Biochemist: The target is Golgi phosphoprotein 3 (GPP34) from Lactobacillaceae.

Its sequence is: MELTTAKNYLLLTERIAKKPMLRTRFTSQSYFVLAALLDLADQDILTIDDNLDVKDGEKFARLPSYLSVFKSELSDEINQNRELKDRLSVITSWDIANQLYDGLGSELLAADLVTKVPFKNNLDTHVIYLPKAEARNQVREELRDQINNSKINRNAISLIVILEQLDALKWVFTDQDESSELTSAFHQQVDGDAFYAKEKALAKLAQDIITRKKFWFDSWLS

The starting minibinder is: MKFTEREKERYRKFFMQRFQNMDDDFTEEVDDSDLSEEEKERLKEEFGKLLQRLIPKMERFLNQ

Structural biologist: Every structure and binding effect we discuss is computed, not measured.

Biochemist: The first round is F15Y. Binder Phe15, in helix 1, rests against the target's Trp216, Phe217 and Trp220. How does the change affect affinity?

Structural biologist: It probably lowers it, so the starting design remains the incumbent, our best so far. The prediction cannot place this variant reliably, leaving no contacts to read. One possibility is that tyrosine's hydroxyl is costly to bury among those aromatic rings.

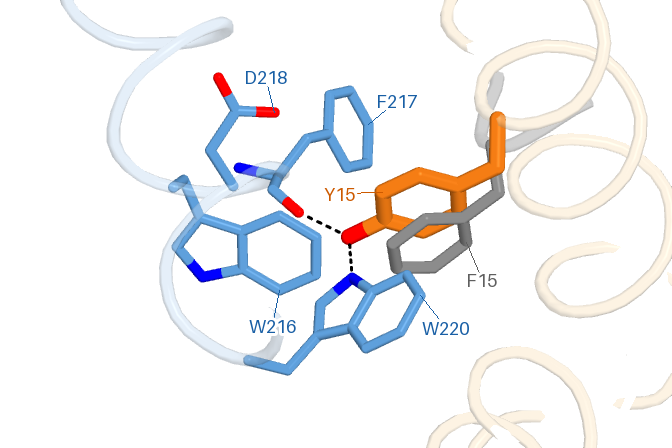
F15Y, with the old side chain in gray, the new one in orange, and target Trp216, Phe217, Asp218 and Trp220 in blue. Only one of the repeated predictions is pictured each time, with dashes for its possible hydrogen bonds; the text goes by what most predictions agree on, which may be fewer bonds.

Biochemist: F15I+D23N alters that position along with binder Asp23, which touches target Asn121 and hydrogen-bonds to Asn122. Does the pair make a better binder?

Structural biologist: No, it is predicted to make a worse one, and the incumbent stays. The binding pose is again uncertain. A side chain branching near the backbone might fit poorly, or the lost charge might matter, but we cannot separate the two.

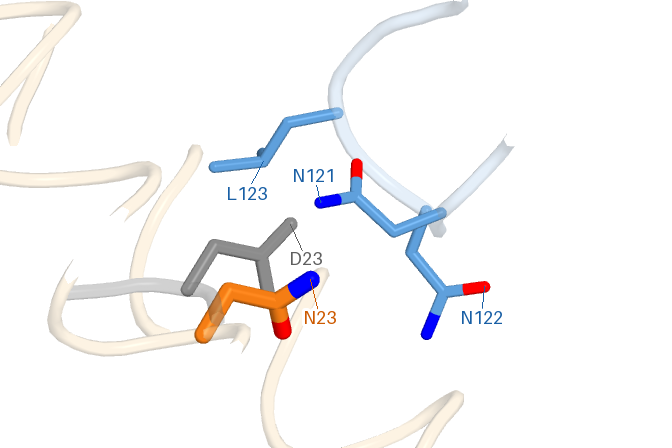
The D23N change beside target Asn121, Asn122 and Leu123.

Biochemist: Binder Asn21 lies against target Arg25. What's the likely effect of N21I?

Structural biologist: Likely a loss in binding, so Asn21 stays. There is no trustworthy pose to explain it, though isoleucine would give up any side-chain hydrogen bonding at this spot.

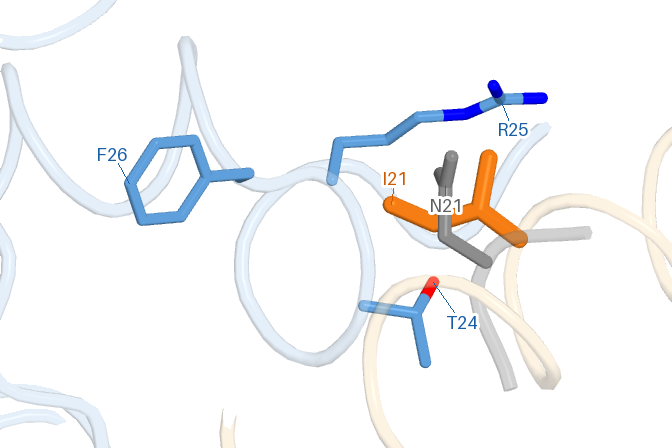
N21I near target Thr24, Arg25 and Phe26.

Biochemist: Binder Glu28 forms a salt bridge with Lys19 in a target loop. Would E28R help or hurt the interaction?

Structural biologist: It is predicted to help greatly, and this becomes the incumbent. Arg28 contacts target Arg15 and Phe119, while binder Gln20 gains target Trp94 and binder Asp25 hydrogen-bonds to the backbone of target Arg25. Two nearby arginines should repel, so simple charge pairing doesn't explain it. Perhaps the longer side chain helps the helix settle better.

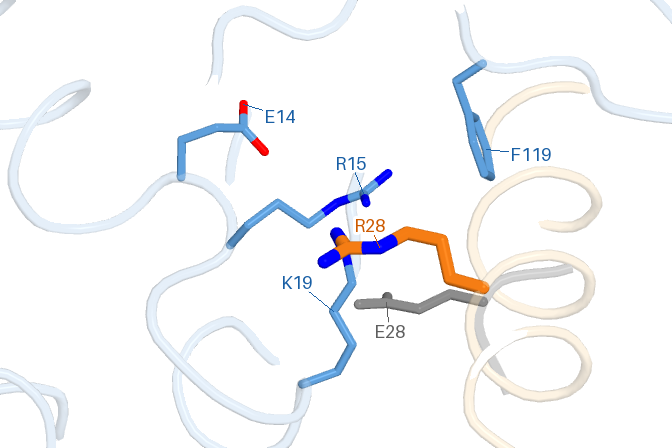
E28R, with the old binder overlaid on the new pose, near target Glu14, Arg15, Lys19 and Phe119.

Biochemist: Binder Arg6 makes a salt bridge with target Asp76. If we introduce R6K, should we expect improvement?

Structural biologist: No, expect no meaningful change, and the incumbent keeps Arg6. Lysine finds no lasting partner on the target, which suggests this outlying salt bridge contributes little.

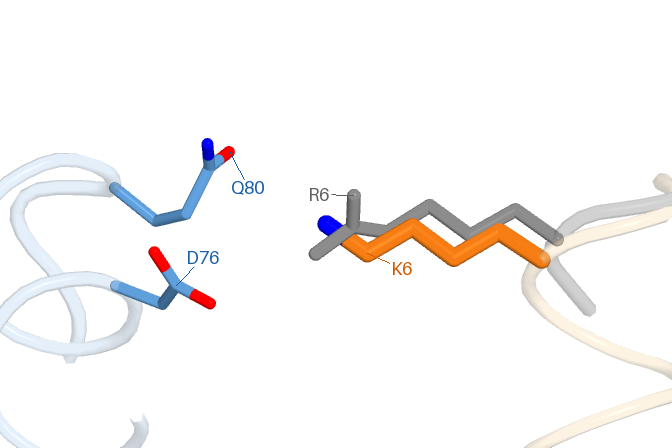
R6K with target Asp76 and Gln80.

Biochemist: In the binder's helix 2, Leu51 touches target Leu123. How does L51H change affinity?

Structural biologist: It lowers the predicted affinity sharply, so Leu51 stays. Histidine still touches Leu123, but helix 1 contacts shift: binder Asn21, Asp23 and Asp24 lose hydrogen bonds even as others form. A polar ring is probably a poor partner for that leucine and may disturb the fit of its loop.

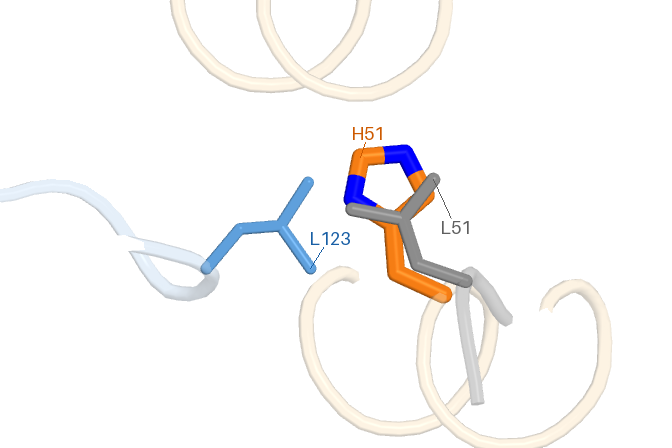
L51H next to target Leu123.

Biochemist: Binder Gln20 contacts target Trp94 and Leu123 and hydrogen-bonds to Asn121. Does Q20H make a better binder?

Structural biologist: Yes, by prediction it does, and it joins E28R in the incumbent. His20 keeps target Trp94 and Leu123, adds His126, and hydrogen-bonds to Asp124 in place of Asn121. A flat ring may fill this space better while remaining polar.

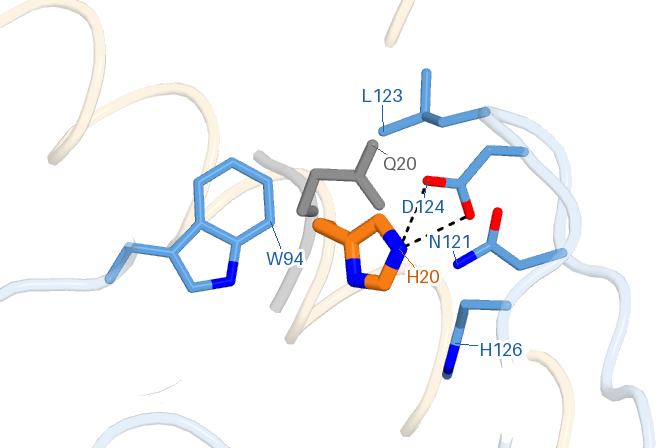
Q20H among target Trp94, Asn121, Leu123, Asp124 and His126.

Biochemist: Binder Lys13 has a salt bridge to target Asp95. What's the likely effect of K13M?

Structural biologist: A loss in binding is expected, so Lys13 stays. Methionine touches target Trp94 and Asp95 but cannot pair with the charge, and binder Asn21 loses its hold on target Phe26. New salt bridges elsewhere apparently fail to compensate.

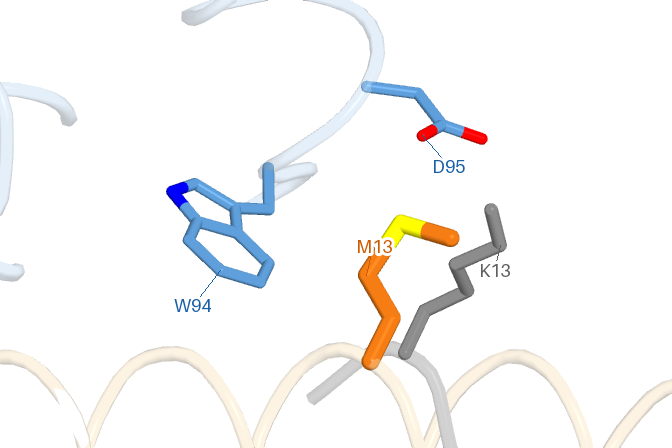
K13M beside target Trp94 and Asp95.

Biochemist: Binder Leu54 meets target Leu221. Would L54A help or hurt?

Structural biologist: Neither, really, in the prediction, so the incumbent stands. Alanine only grazes target Trp220, suggesting the leucine contact is dispensable. Binder His20 also loses target Asp124 and His126, so its advantage may not depend on those particular contacts.

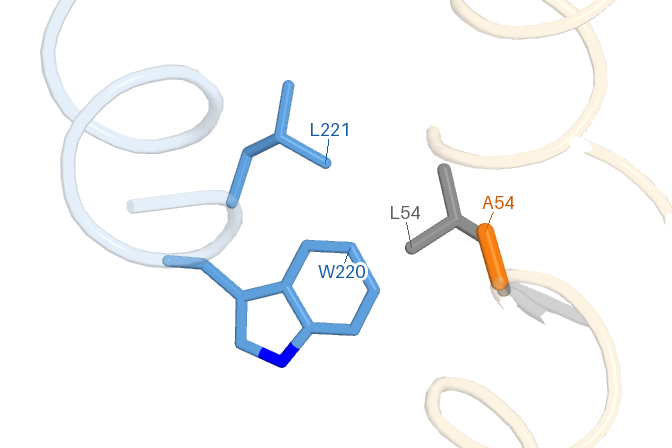
L54A with target Trp220 and Leu221.

Biochemist: Binder Met22 leans on target Phe217. Should we expect improvement from M22Y?

Structural biologist: No, expect much the same binding, and Met22 is retained. Tyrosine keeps Phe217 and adds a hydrogen bond to target Asp218, while binder Asp25 and Arg28 lose target Pro20 and Phe119, respectively. The gains and losses may cancel.

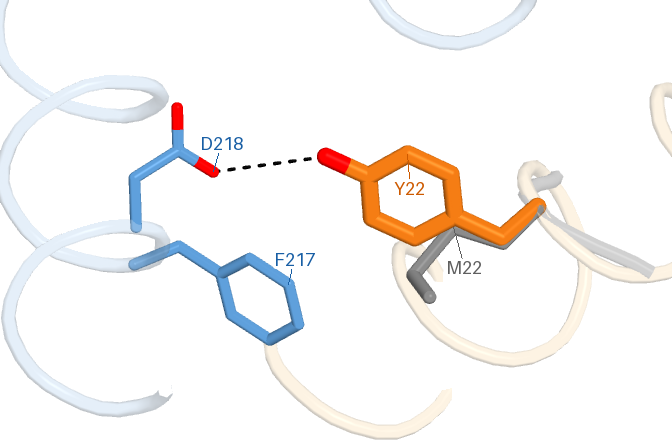
M22Y near target Phe217 and Asp218.

Biochemist: Binder Thr27 sits against Phe119 on a target strand. How does T27S change affinity?

Structural biologist: It is predicted to lower it, so Thr27 stays. Serine scarcely reaches Phe119, and binder Asp23, Asp24 and Asp25 each lose some contact with the target. Threonine's methyl group probably supplies nonpolar surface that steadies this stretch.

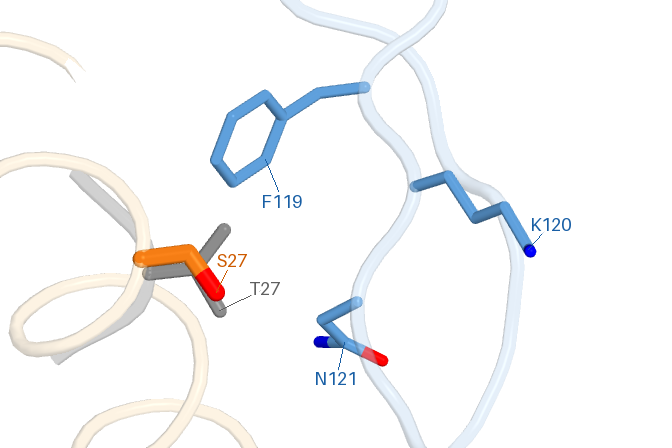
T27S alongside target Phe119, Lys120 and Asn121.

Biochemist: Binder Arg18 lies against target Phe26, Lys214 and Phe217. Does R18D make a better binder?

Structural biologist: No, a far worse one by prediction, and it is set aside. The short aspartate loses those contacts and puts a negative charge near target Asp218. Binder Phe14 also lets go of target Trp216. Lost packing and repulsion plausibly both contribute.

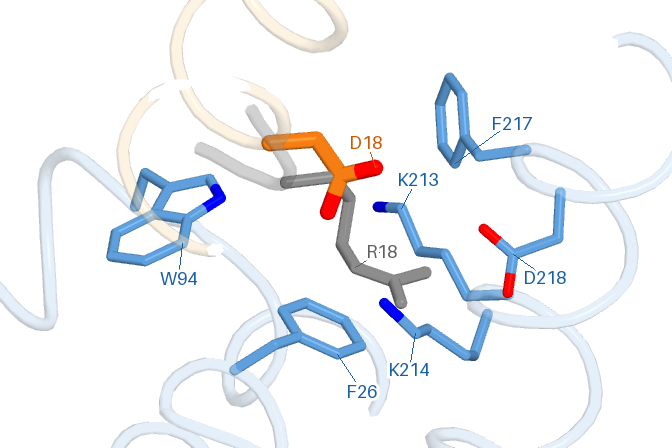
R18D with target Phe26, Trp94, Lys213, Lys214, Phe217 and Asp218.

Biochemist: In helix 2, binder Phe47 just brushes target Asn122, and binder Phe61 contacts target Trp216 and Trp220. What's the likely effect of F47M+F61W?

Structural biologist: A predicted gain in binding, and both changes enter the incumbent. Met47 remains marginal, Trp61 meets the same tryptophans, and binder Lys57 regains a hydrogen bond to the backbone of target Trp220. The larger ring may cover that patch better, but neither change appears alone, so the credit belongs to the pair.

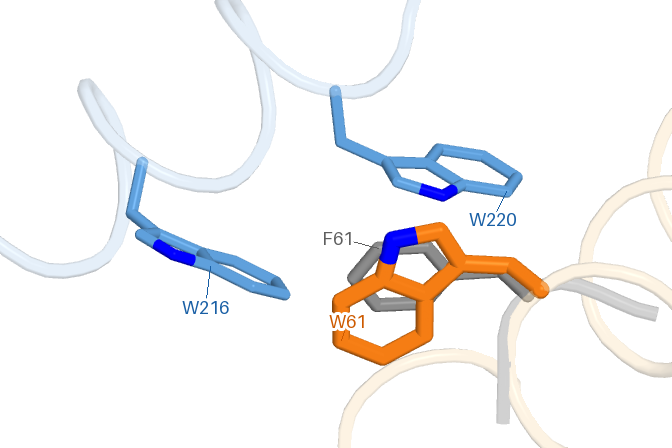
The F61W change against target Trp216 and Trp220.

Biochemist: Binder Asp24 touches target Phe119 and hydrogen-bonds to Asn121 and His126. Would D24M help or hurt?

Structural biologist: It is expected to hurt, so Asp24 stays. Methionine contacts target Arg25, Phe119 and His126 without making those hydrogen bonds, and neighboring binder His20 loses contacts too. This site seems to value polar pairing over extra bulk.

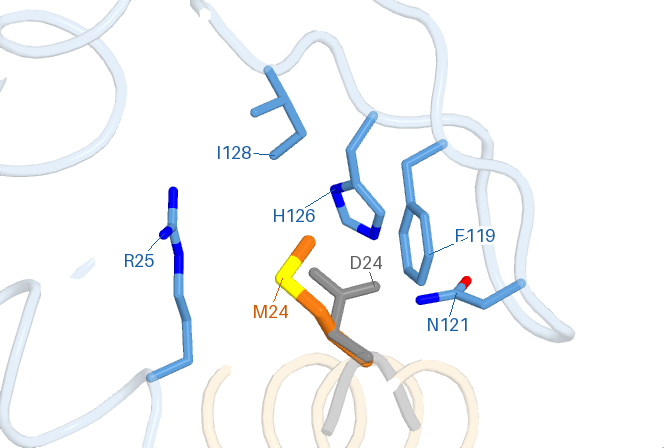
D24M among target Arg25, Phe119, Asn121, His126 and Ile128.

Biochemist: Binder Arg28 now touches target Arg15 and Pro20 and hydrogen-bonds to the backbone of Ala17, Lys18 and Lys19. If we introduce R28D, should the binder improve?

Structural biologist: No, expect a decline, and Arg28 stays. Aspartate touches only target Lys19, and the backbone bonds vanish. With glutamate also inferior here, I infer that reaching the loop's carbonyls with a hydrogen-bond donor matters more than complementing its positive charge.

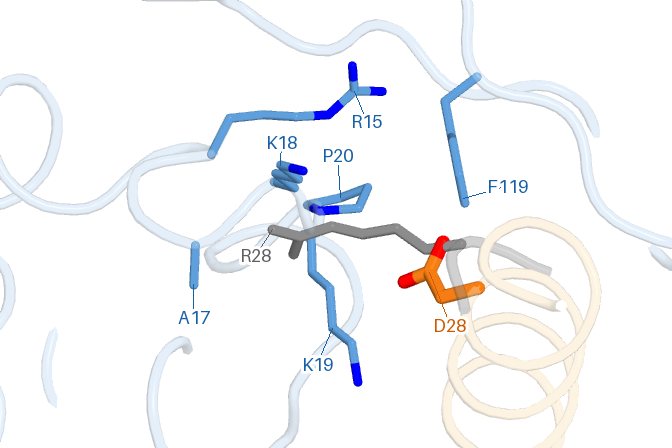
R28D beside target Arg15, Ala17, Lys18, Lys19, Pro20 and Phe119.

Biochemist: Binder Phe15 still sits against target Trp216, Phe217 and Trp220. How does F15L change affinity?

Structural biologist: The predicted affinity is about unchanged, so the incumbent stands. Leucine reaches the same aromatic partners. Taken with the tyrosine result, that suggests the position needs a well-fitting nonpolar side chain, though not necessarily a ring.

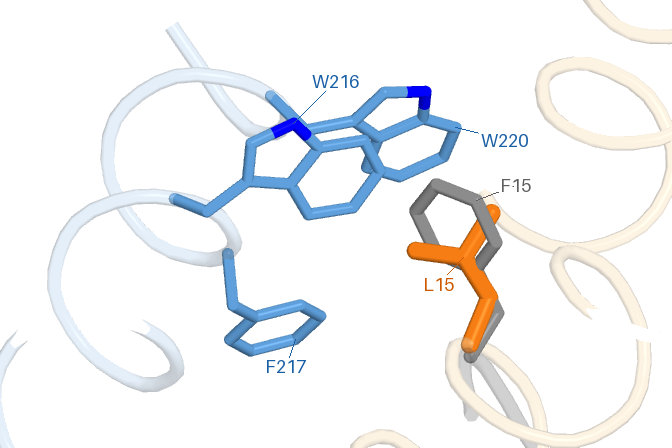
F15L with target Trp216, Phe217 and Trp220.

Biochemist: Binder Asp23 touches target Asn121 and hydrogen-bonds to the Asn122 side chain and the backbone of Asn122 and Leu123. Does D23H make a better binder?

Structural biologist: No, the prediction is a much worse one, so Asp23 stays. Histidine keeps only the Asn121 contact, and the backbone of binder Lys44 loses its bond to target Asn122. A compact carboxylate probably accepts hydrogen bonds from this loop in a way the bulkier ring cannot.

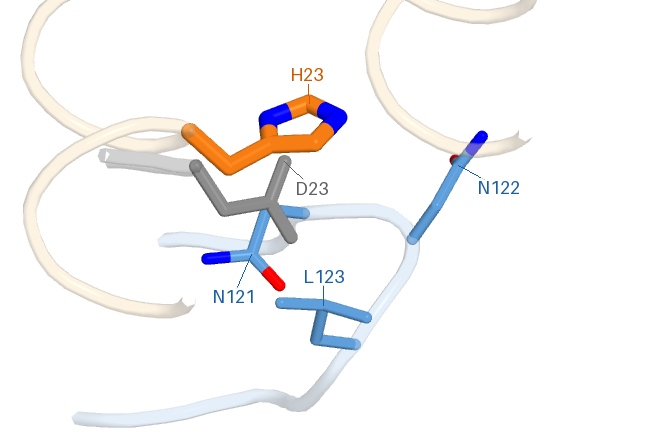
D23H at target Asn121, Asn122 and Leu123.

Biochemist: Binder Thr27 still contacts target Phe119. What's the likely effect of T27M?

Structural biologist: Likely no real change, so the incumbent keeps threonine. Methionine reaches target Phe119, Asn121 and Asn122, but binder His20 and Asp23 lose some hydrogen bonding. Unlike serine, it preserves the packing against Phe119, which may be all this position needs.

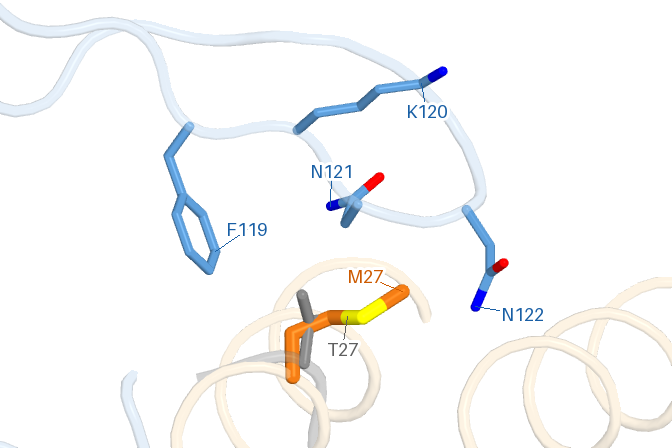
T27M alongside target Phe119, Lys120, Asn121 and Asn122.

Biochemist: Which design comes out best overall?

Structural biologist: The one carrying Q20H+E28R+F47M+F61W. It is predicted to bind far better than the start, and its interface is modelled with confidence.

Its sequence is: MKFTEREKERYRKFFMQRFHNMDDDFTREVDDSDLSEEEKERLKEEMGKLLQRLIPKMERWLNQ

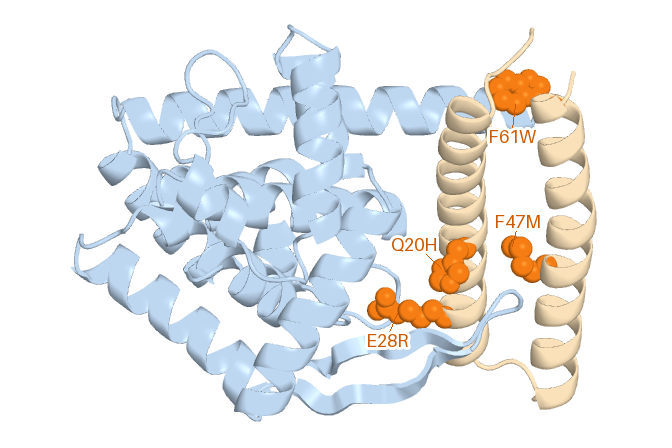
The whole final complex, with the target in pale blue, the binder in pale orange, and the side chains that differ from the start as orange spheres.

Biochemist: What does this target want from a binder?

Structural biologist: The predictions favor a nonpolar face covering target Trp216, Phe217 and Trp220. Binder Phe14, Phe15, Phe19, Met58 and Trp61 supply much of it, although positions 14, 19 and 58 are never varied. Position 15 takes phenylalanine or leucine, and Trp61 is favored together with Met47. At the edge of that patch, the long Arg18 suits target Phe26 and Phe217.

They also favor a precise polar grip on the target segment from Asn121 to His126, through binder His20, Asp23 and Asp24. Nonpolar contacts support it: binder Leu51 against target Leu123, and threonine or methionine at binder position 27 against target Phe119. Elsewhere, binder Arg28 bonds to the target's basic loop, Asn21 bonds to target Phe26 and Gln29, and Lys13 pairs with target Asp95. Binder positions 6, 22 and 54 tolerate the changes considered.

Biochemist: And what should a designer avoid?

Structural biologist: The largest predicted losses come from histidine at binder position 23 or 51 and aspartate at 18. The predictions also disfavor tyrosine at 15, serine at 27, and nonpolar replacements at 13, 21 and 24. They argue against an acid at 28 too, however inviting the target's nearby positive charges look, probably because that loop's backbone is the more useful partner.